Scientist: A phenylalanine on a target helix sits among the hydrophobic side chains of this site. The target is a DeoR C-terminal sensor domain-containing protein from Flavobacteriaceae, with this sequence: MSLLHDDQVIIMSGGSTNLVFAKLIPSDLKATIYTYSLPIAMQLSQHPNIDLIFIGGKMQKNAMVTIGMDVIQVVSKIKADICFIGASSINIKQGLTEVGYEVSMVKKAMIEASDKVVSMFSSNKLNTKMPHVVCDLNQLDTIVTNLEPEDIRLEEYRKSGVFIL

The starting minibinder has 77 residues: SLSEEEEEQLIMALVAVAVFYANIGGDPDEIKRHLRSLSDRASAVFDEPFSLELSDDGSEFVLTDPDGKKRRFRLRQ

The predicted pose of the binder on its target:
Amino acid sequence: MSLLHDDQVIIMSGGSTNLVFAKLIPSDLKATIYTYSLPIAMQLSQHPNIDLIFIGGKMQKNAMVTIGMDVIQVVSKIKADICFIGASSINIKQGLTEVGYEVSMVKKAMIEASDKVVSMFSSNKLNTKMPHVVCDLNQLDTIVTNLEPEDIRLEEYRKSGVFIL
Amino acid sequence: SLSEEEEEQLIMALVAVAVFYANIGGDPDEIKRHLRSLSDRASAVFDEPFSLELSDDGSEFVLTDPDGKKRRFRLRQ
Repeated sequence: MSLLHDDQVIIMSGGSTNLVFAKLIPSDLKATIYTYSLPIAMQLSQHPNIDLIFIGGKMQKNAMVTIGMDVIQVVSKIKADICFIGASSINIKQGLTEVGYEVSMVKKAMIEASDKVVSMFSSNKLNTKMPHVVCDLNQLDTIVTNLEPEDIRLEEYRKSGVFIL
Repeated sequence: SLSEEEEEQLIMALVAVAVFYANIGGDPDEIKRHLRSLSDRASAVFDEPFSLELSDDGSEFVLTDPDGKKRRFRLRQ
């Protein structure tokens, strides 16, 4: 549907995988993209057809992302078709988890604001945990890893019902 | 050459672009053209031969890494 193509609203979290993704978005693609990641916003500011909204706020310098209530309030009002969210850790019992409390809160809002949630992580994140729960696995639509979808290490994730690419 | 981590990130990013295209929709011929451009861009940016293509029957995406290893995937309908 051409309207869906022209009207897509997307939220992108920070992280190096999302930055590579941002670098590869085709130049003729039209979409609205919200991000709270400074490197991703800088990358997308050069894209000719993306309507980029950088969500300002207090910077967490380690991750080069904005955090805090200012960011959460903006994100909470977005009705996103899809979000692309990186993960520090993923496991069966706790779902996605994060190192930092404030980053976890922004990611919670991002997930709540989005119709579809795509999480991207390398295999070394499987079966690990960090202190702050972001969401349960059942809140994810799709996970993307570097492993083949049939890899035995993904068996329990397949059984949970999440779609794996 | 890419580190293992960089290669993993590129693989995941290429899959994310495919998810992006499926979510947006579009003409299959336009998608094939964009995939060729994407493959060229990814290969140039990372100085390694990567490609992302549609299979011969058009039913799935095929990602080929620098070693020639192929990863095939279908997107949710």

Colleague: Every structure and outcome here is computed, with no binding measurements behind it. Mutations are always in the binder, and the residues they touch are the target's.

Scientist: On the binder's first helix, Gln9 hydrogen-bonds to Ser16 and Tyr21 rests on Pro26. Would Q9E/Y21F make the complex more or less stable?

Colleague: More stable, by prediction, so this becomes the current lead. Glu9 keeps the bond and packs against Ser16, while binder Phe21 adds Leu29. Dropping the hydroxyl may suit that nonpolar patch, though either mutation could be responsible.

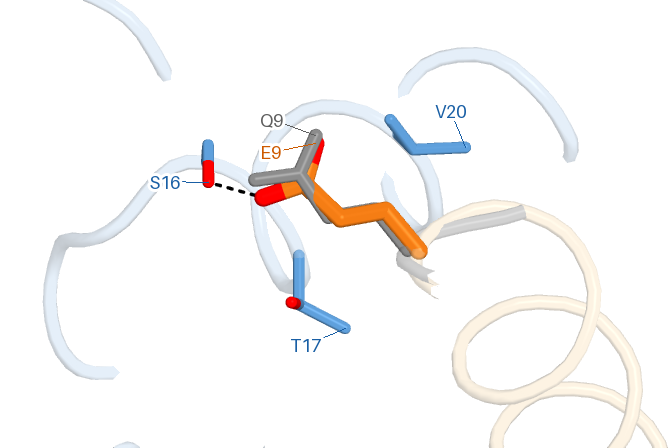
Q9E beside Ser16, Thr17 and Val20, with the old side chain gray, the new orange and target residues blue. Throughout, dashed lines are the polar contacts of just the one model drawn; the discussion ignores those that don't recur across predictions.

Scientist: Binder Leu14 touches Leu24, and Val19 touches Phe84. Does L14R/V19F outperform the current lead?

Colleague: No, it is predicted to underperform badly, and no reliable pose emerges. Charge and bulk may both disrupt these hydrophobic contacts.

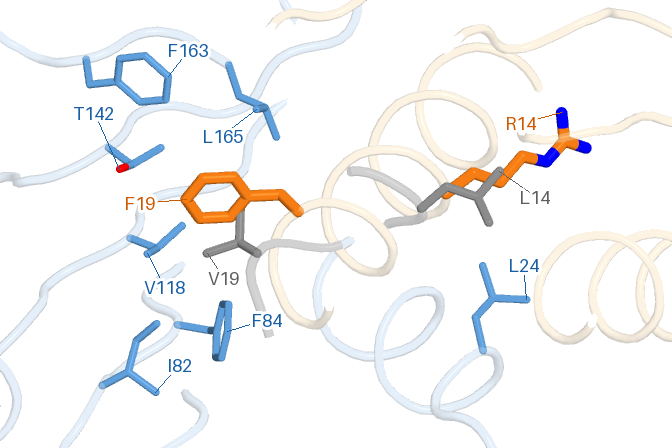
L14R/V19F with target Leu24, Ile82 and Phe84.

Scientist: Arg41, on the binder's second helix, touches Leu24 and bonds to Lys23's backbone. Would V19F/R41M outcompete the current lead?

Colleague: No, it is expected to lose. The binder shifts, with Phe19 meeting Leu3, Phe163 and Leu165 instead of Phe84. Met41 keeps Leu24 but loses the hydrogen bond. Either change could hurt.

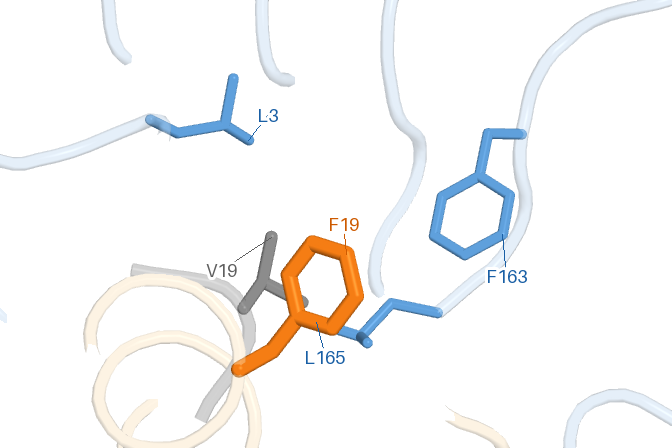
V19F near target Leu3, Phe163 and Leu165, with the old binder overlaid on the new pose.

Scientist: Binder Glu9 bonds to Ser16, and Ala13 sits against Val20 and target Phe21. True or false: E9D/A13M would boost affinity.

Colleague: False; predicted affinity falls sharply, with no dependable placement. Aspartate may be too short, or methionine too large.

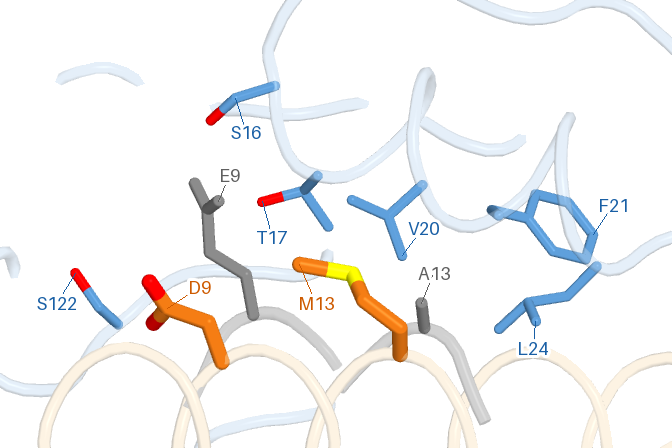
E9D/A13M with target Ser16, Val20 and Phe21.

Scientist: Binder Asn23 bonds to Gln8 and Lys116 and touches Ile82, while His34 grazes Pro26, Asp28 and Leu29. Would N23S/H34M raise or lower stability?

Colleague: The modelled complex is about equally stable, so the current lead stays. Ser23 loses both bonds and Met34 finds Leu3, which perhaps compensates.

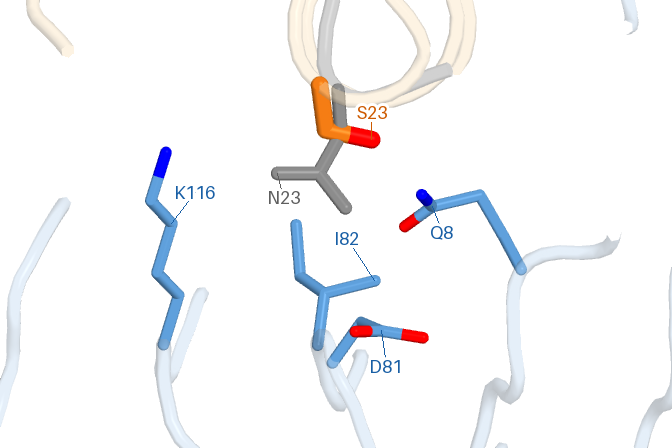
N23S with target Gln8, Ile82 and Lys116.

Scientist: Binder Leu14 meets Leu24. In a binder loop, Arg76 touches Phe163 and holds Asp141 by a salt bridge and a backbone hydrogen bond. Does L14I/R76K bind better?

Colleague: No, they perform alike in prediction. Ile14 only brushes Leu24, and Lys76 loses the hydrogen bond, but keeping the bridge and Phe163 may suffice.

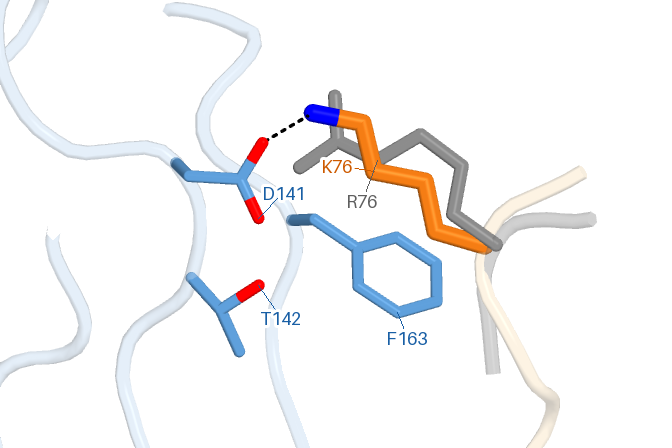
R76K with target Asp141 and Phe163.

Scientist: Arg71, on the binder's third strand, touches Glu148 and bonds to the backbones of Thr145, Asn146 and Leu147. Would L14Y/R71A, which also replaces the leucine against Leu24, outcompete the current lead?

Colleague: No, it is predicted to lose. In a different pose, Tyr14 touches Val20 and Leu24, while Ala71 hardly reaches Glu148. The lost bonds or the larger ring could explain it.

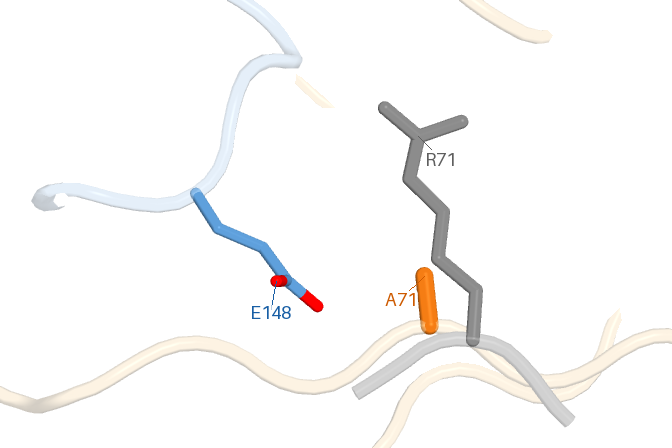
R71A near target Glu148, with the old binder overlaid on the new pose.

Scientist: Binder Phe20 nestles among the target's Ile10, Phe21, Ile25, Leu29, Ala31 and Phe84, and binder Phe73 touches Leu165. True or false: F20W/F73R would boost affinity.

Colleague: True, computed affinity rises, making this the current lead. Trp20 may fill the same pocket more fully. Arg73 keeps Leu165 and adds Pro149 and a salt bridge to Glu148, although Arg71 loses bonds to Thr145 and Asn146. Neither mutation earns sole credit.

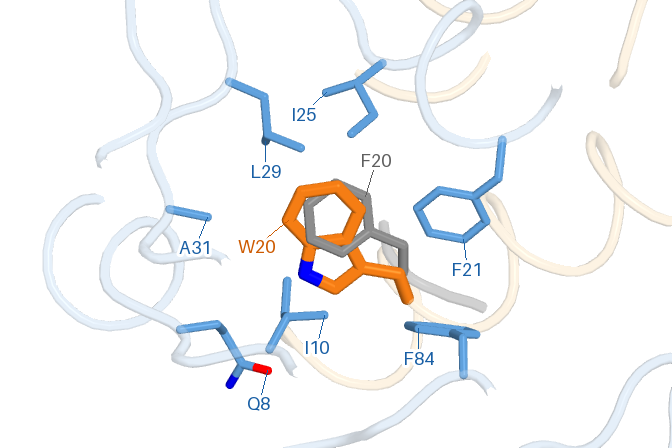
F20W among target Ile10, Phe21, Ile25, Leu29 and Phe84.

Scientist: Binder Ala16 faces target Phe21, Phe84 and Met120, and Asn23 still bonds to Gln8 and Lys116. Would A16K/N23H leave the complex more or less stable?

Colleague: Far less stable, by prediction, and without a credible pose. Burying lysine among hydrophobic residues is a likely cause, though histidine may contribute.

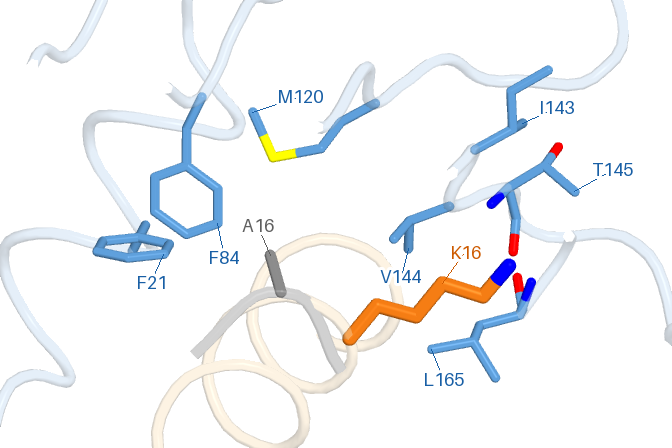
A16K near target Phe21, Phe84 and Met120, with the variant overlaid on the earlier pose.

Scientist: Binder Val17 touches target Phe21, and Arg76 holds Asp141 and Phe163. Does V17M/R76S outperform the current lead?

Colleague: No, modelled binding is similar. Met17 adds Leu24 and Ile25 while Ser76 releases Asp141, possibly an even trade.

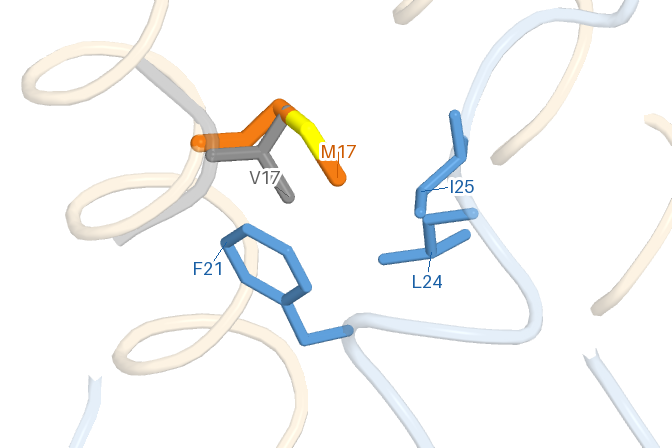
V17M with target Phe21, Leu24 and Ile25.

Scientist: Binder Ile24 touches His5 and Gln8, and Arg41 holds Lys23's backbone and target Leu24. Would I24W/R41K outcompete the current lead?

Colleague: Plausibly not; the predictions look evenly matched. Trp24 bonds to Gln8 as Asn23 stops doing so, and Lys41 keeps only target Leu24. Gains and losses may cancel.

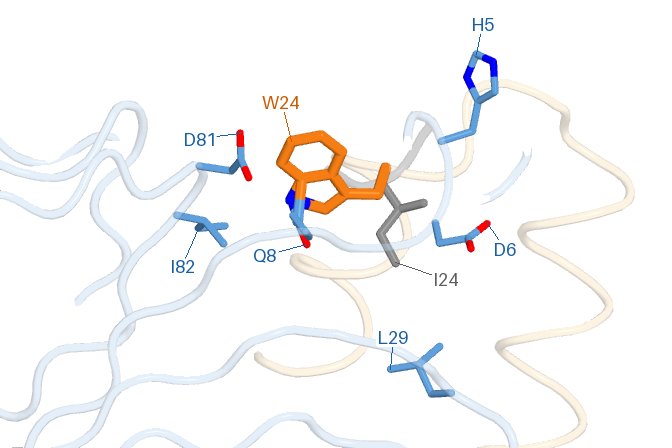
I24W with target His5 and Gln8.

Scientist: Binder Val15 lies against Val144 and Leu165, and Val17 against target Phe21. True or false: V15Q/V17M would boost affinity.

Colleague: False; predicted affinity stays level. Gln15 adds bonds to the backbones of Thr145 and Leu165, and Met17 again adds Leu24 and Ile25. The contacts don't explain the lack of gain.

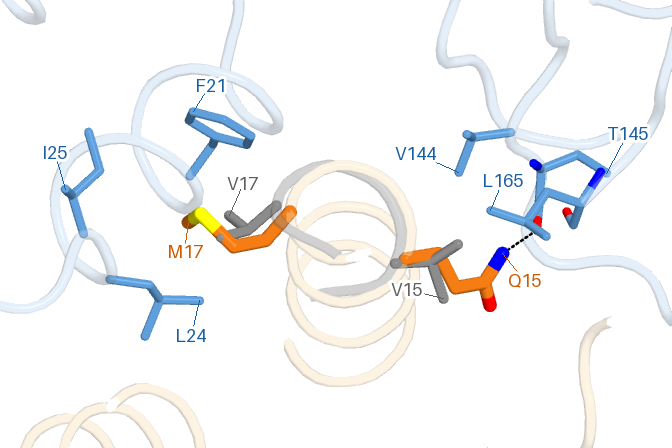
V15Q/V17M with target Phe21, Val144, Thr145 and Leu165.

Scientist: Binder Trp20 occupies the hydrophobic pocket, and binder Phe21 covers Pro26 and Leu29. Would W20P/F21Y raise or lower stability?

Colleague: It lowers computed stability. The binder shifts, leaving Pro20 against Ser2, Leu3 and Leu165, and Tyr21 grazing Ser2. Proline probably cannot fill the pocket and may distort the helix, though tyrosine could matter too.

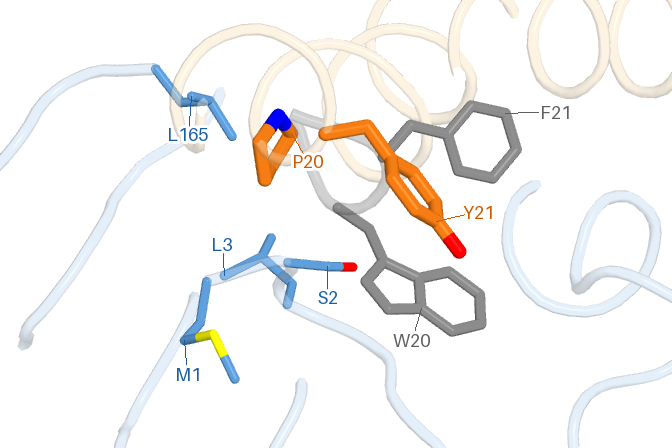
W20P/F21Y near target Ser2, Leu3 and Leu165, with the old binder overlaid on the new pose.

Scientist: Binder Ala13 meets Val20 and target Phe21, while Glu30, on the binder's second helix, has no lasting contact. Does A13I/E30P outperform the current lead?

Colleague: No, predicted binding is far worse. Ile13 adds Thr17 and Pro30 meets Leu4, but Glu9 loses its bonds to Ser16 and Thr17's backbone. Isoleucine may crowd the interface, or proline may disturb its helix.

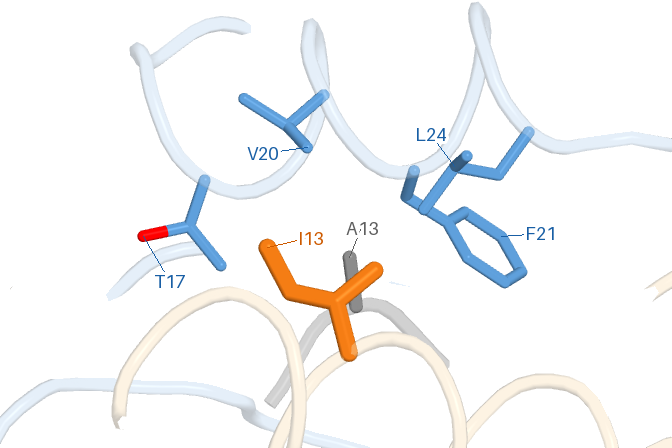
A13I with target Thr17, Val20 and Phe21.

Scientist: Binder Val19 now only skims Ile82, Val118, Val144 and Leu165, and binder Phe21 covers Pro26 and Leu29. Would V19A/F21L outcompete the current lead?

Colleague: Yes, it is expected to, and it becomes the current lead. Ala19 settles against Leu165, and Leu21 keeps both partners. Smaller side chains may seat the helix better, though their separate effects are unknown.

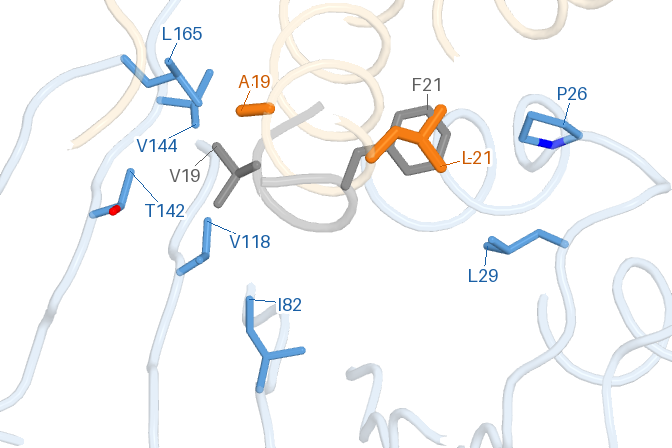
V19A/F21L with target Pro26, Leu29 and Leu165.

Scientist: Binder Val15 touches Val144 and Leu165, while Arg76 touches Phe163 and bonds to Asp141's backbone. True or false: V15M/R76S would boost affinity.

Colleague: False; modelled affinity drops. Met15 loses Val144, and Ser76 loses Asp141. R76S is tolerated alongside V17M, which casts suspicion on Met15 without isolating it.

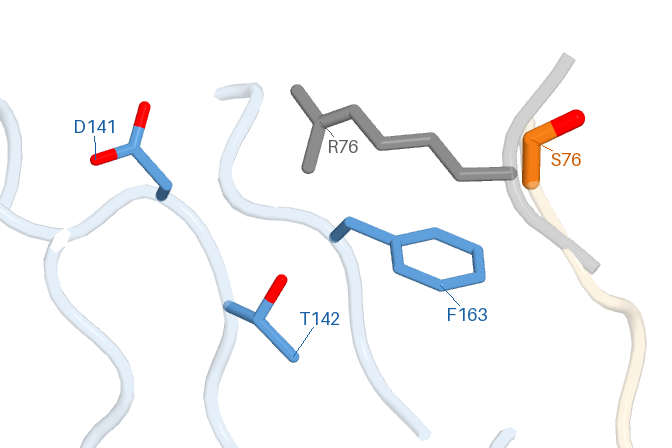
R76S with target Asp141 and Phe163.

Scientist: Which design is best overall?

Colleague: The one carrying Q9E/V19A/F20W/Y21L/F73R, which has a confidently modelled interface and is predicted to bind far better than the start: SLSEEEEEELIMALVAVAAWLANIGGDPDEIKRHLRSLSDRASAVFDEPFSLELSDDGSEFVLTDPDGKKRRRRLRQ

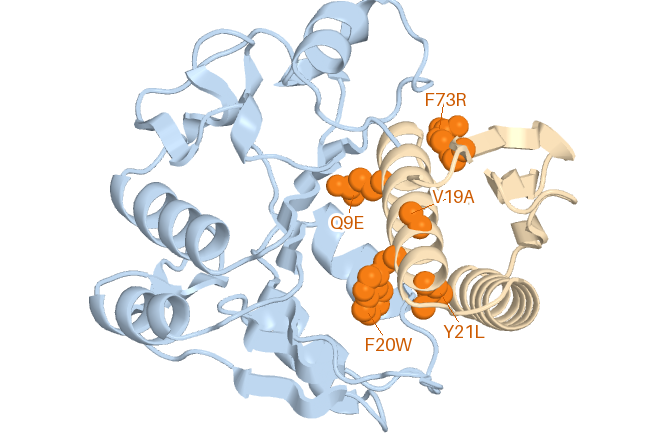
The final complex, with the target pale blue, the binder pale orange and side chains that differ from the start as orange spheres.

Scientist: So what does this target want from a binder?

Colleague: The predictions favor a first helix with a hydrophobic face. Binder Met12 lies against Phe121 and Val144, Val15 against Val144 and Leu165, and Leu14 against Leu24. A large aromatic at binder position 20 occupies the pocket beside target Phe21, with alanines at 13, 16 and 19 and leucine at 21.

Around that core, the favored design has polar anchors: Glu9 to Ser16 and Thr17, Arg41 to Lys23's backbone, and Arg73 to Glu148. Binder positions 17, 23, 24 and 76 appear to tolerate some substitutions. The mutations come in pairs, so single causes remain inferences, but the predictions argue against bulk at 13 or 19, positive charge at 14 or 16, and proline within the helices.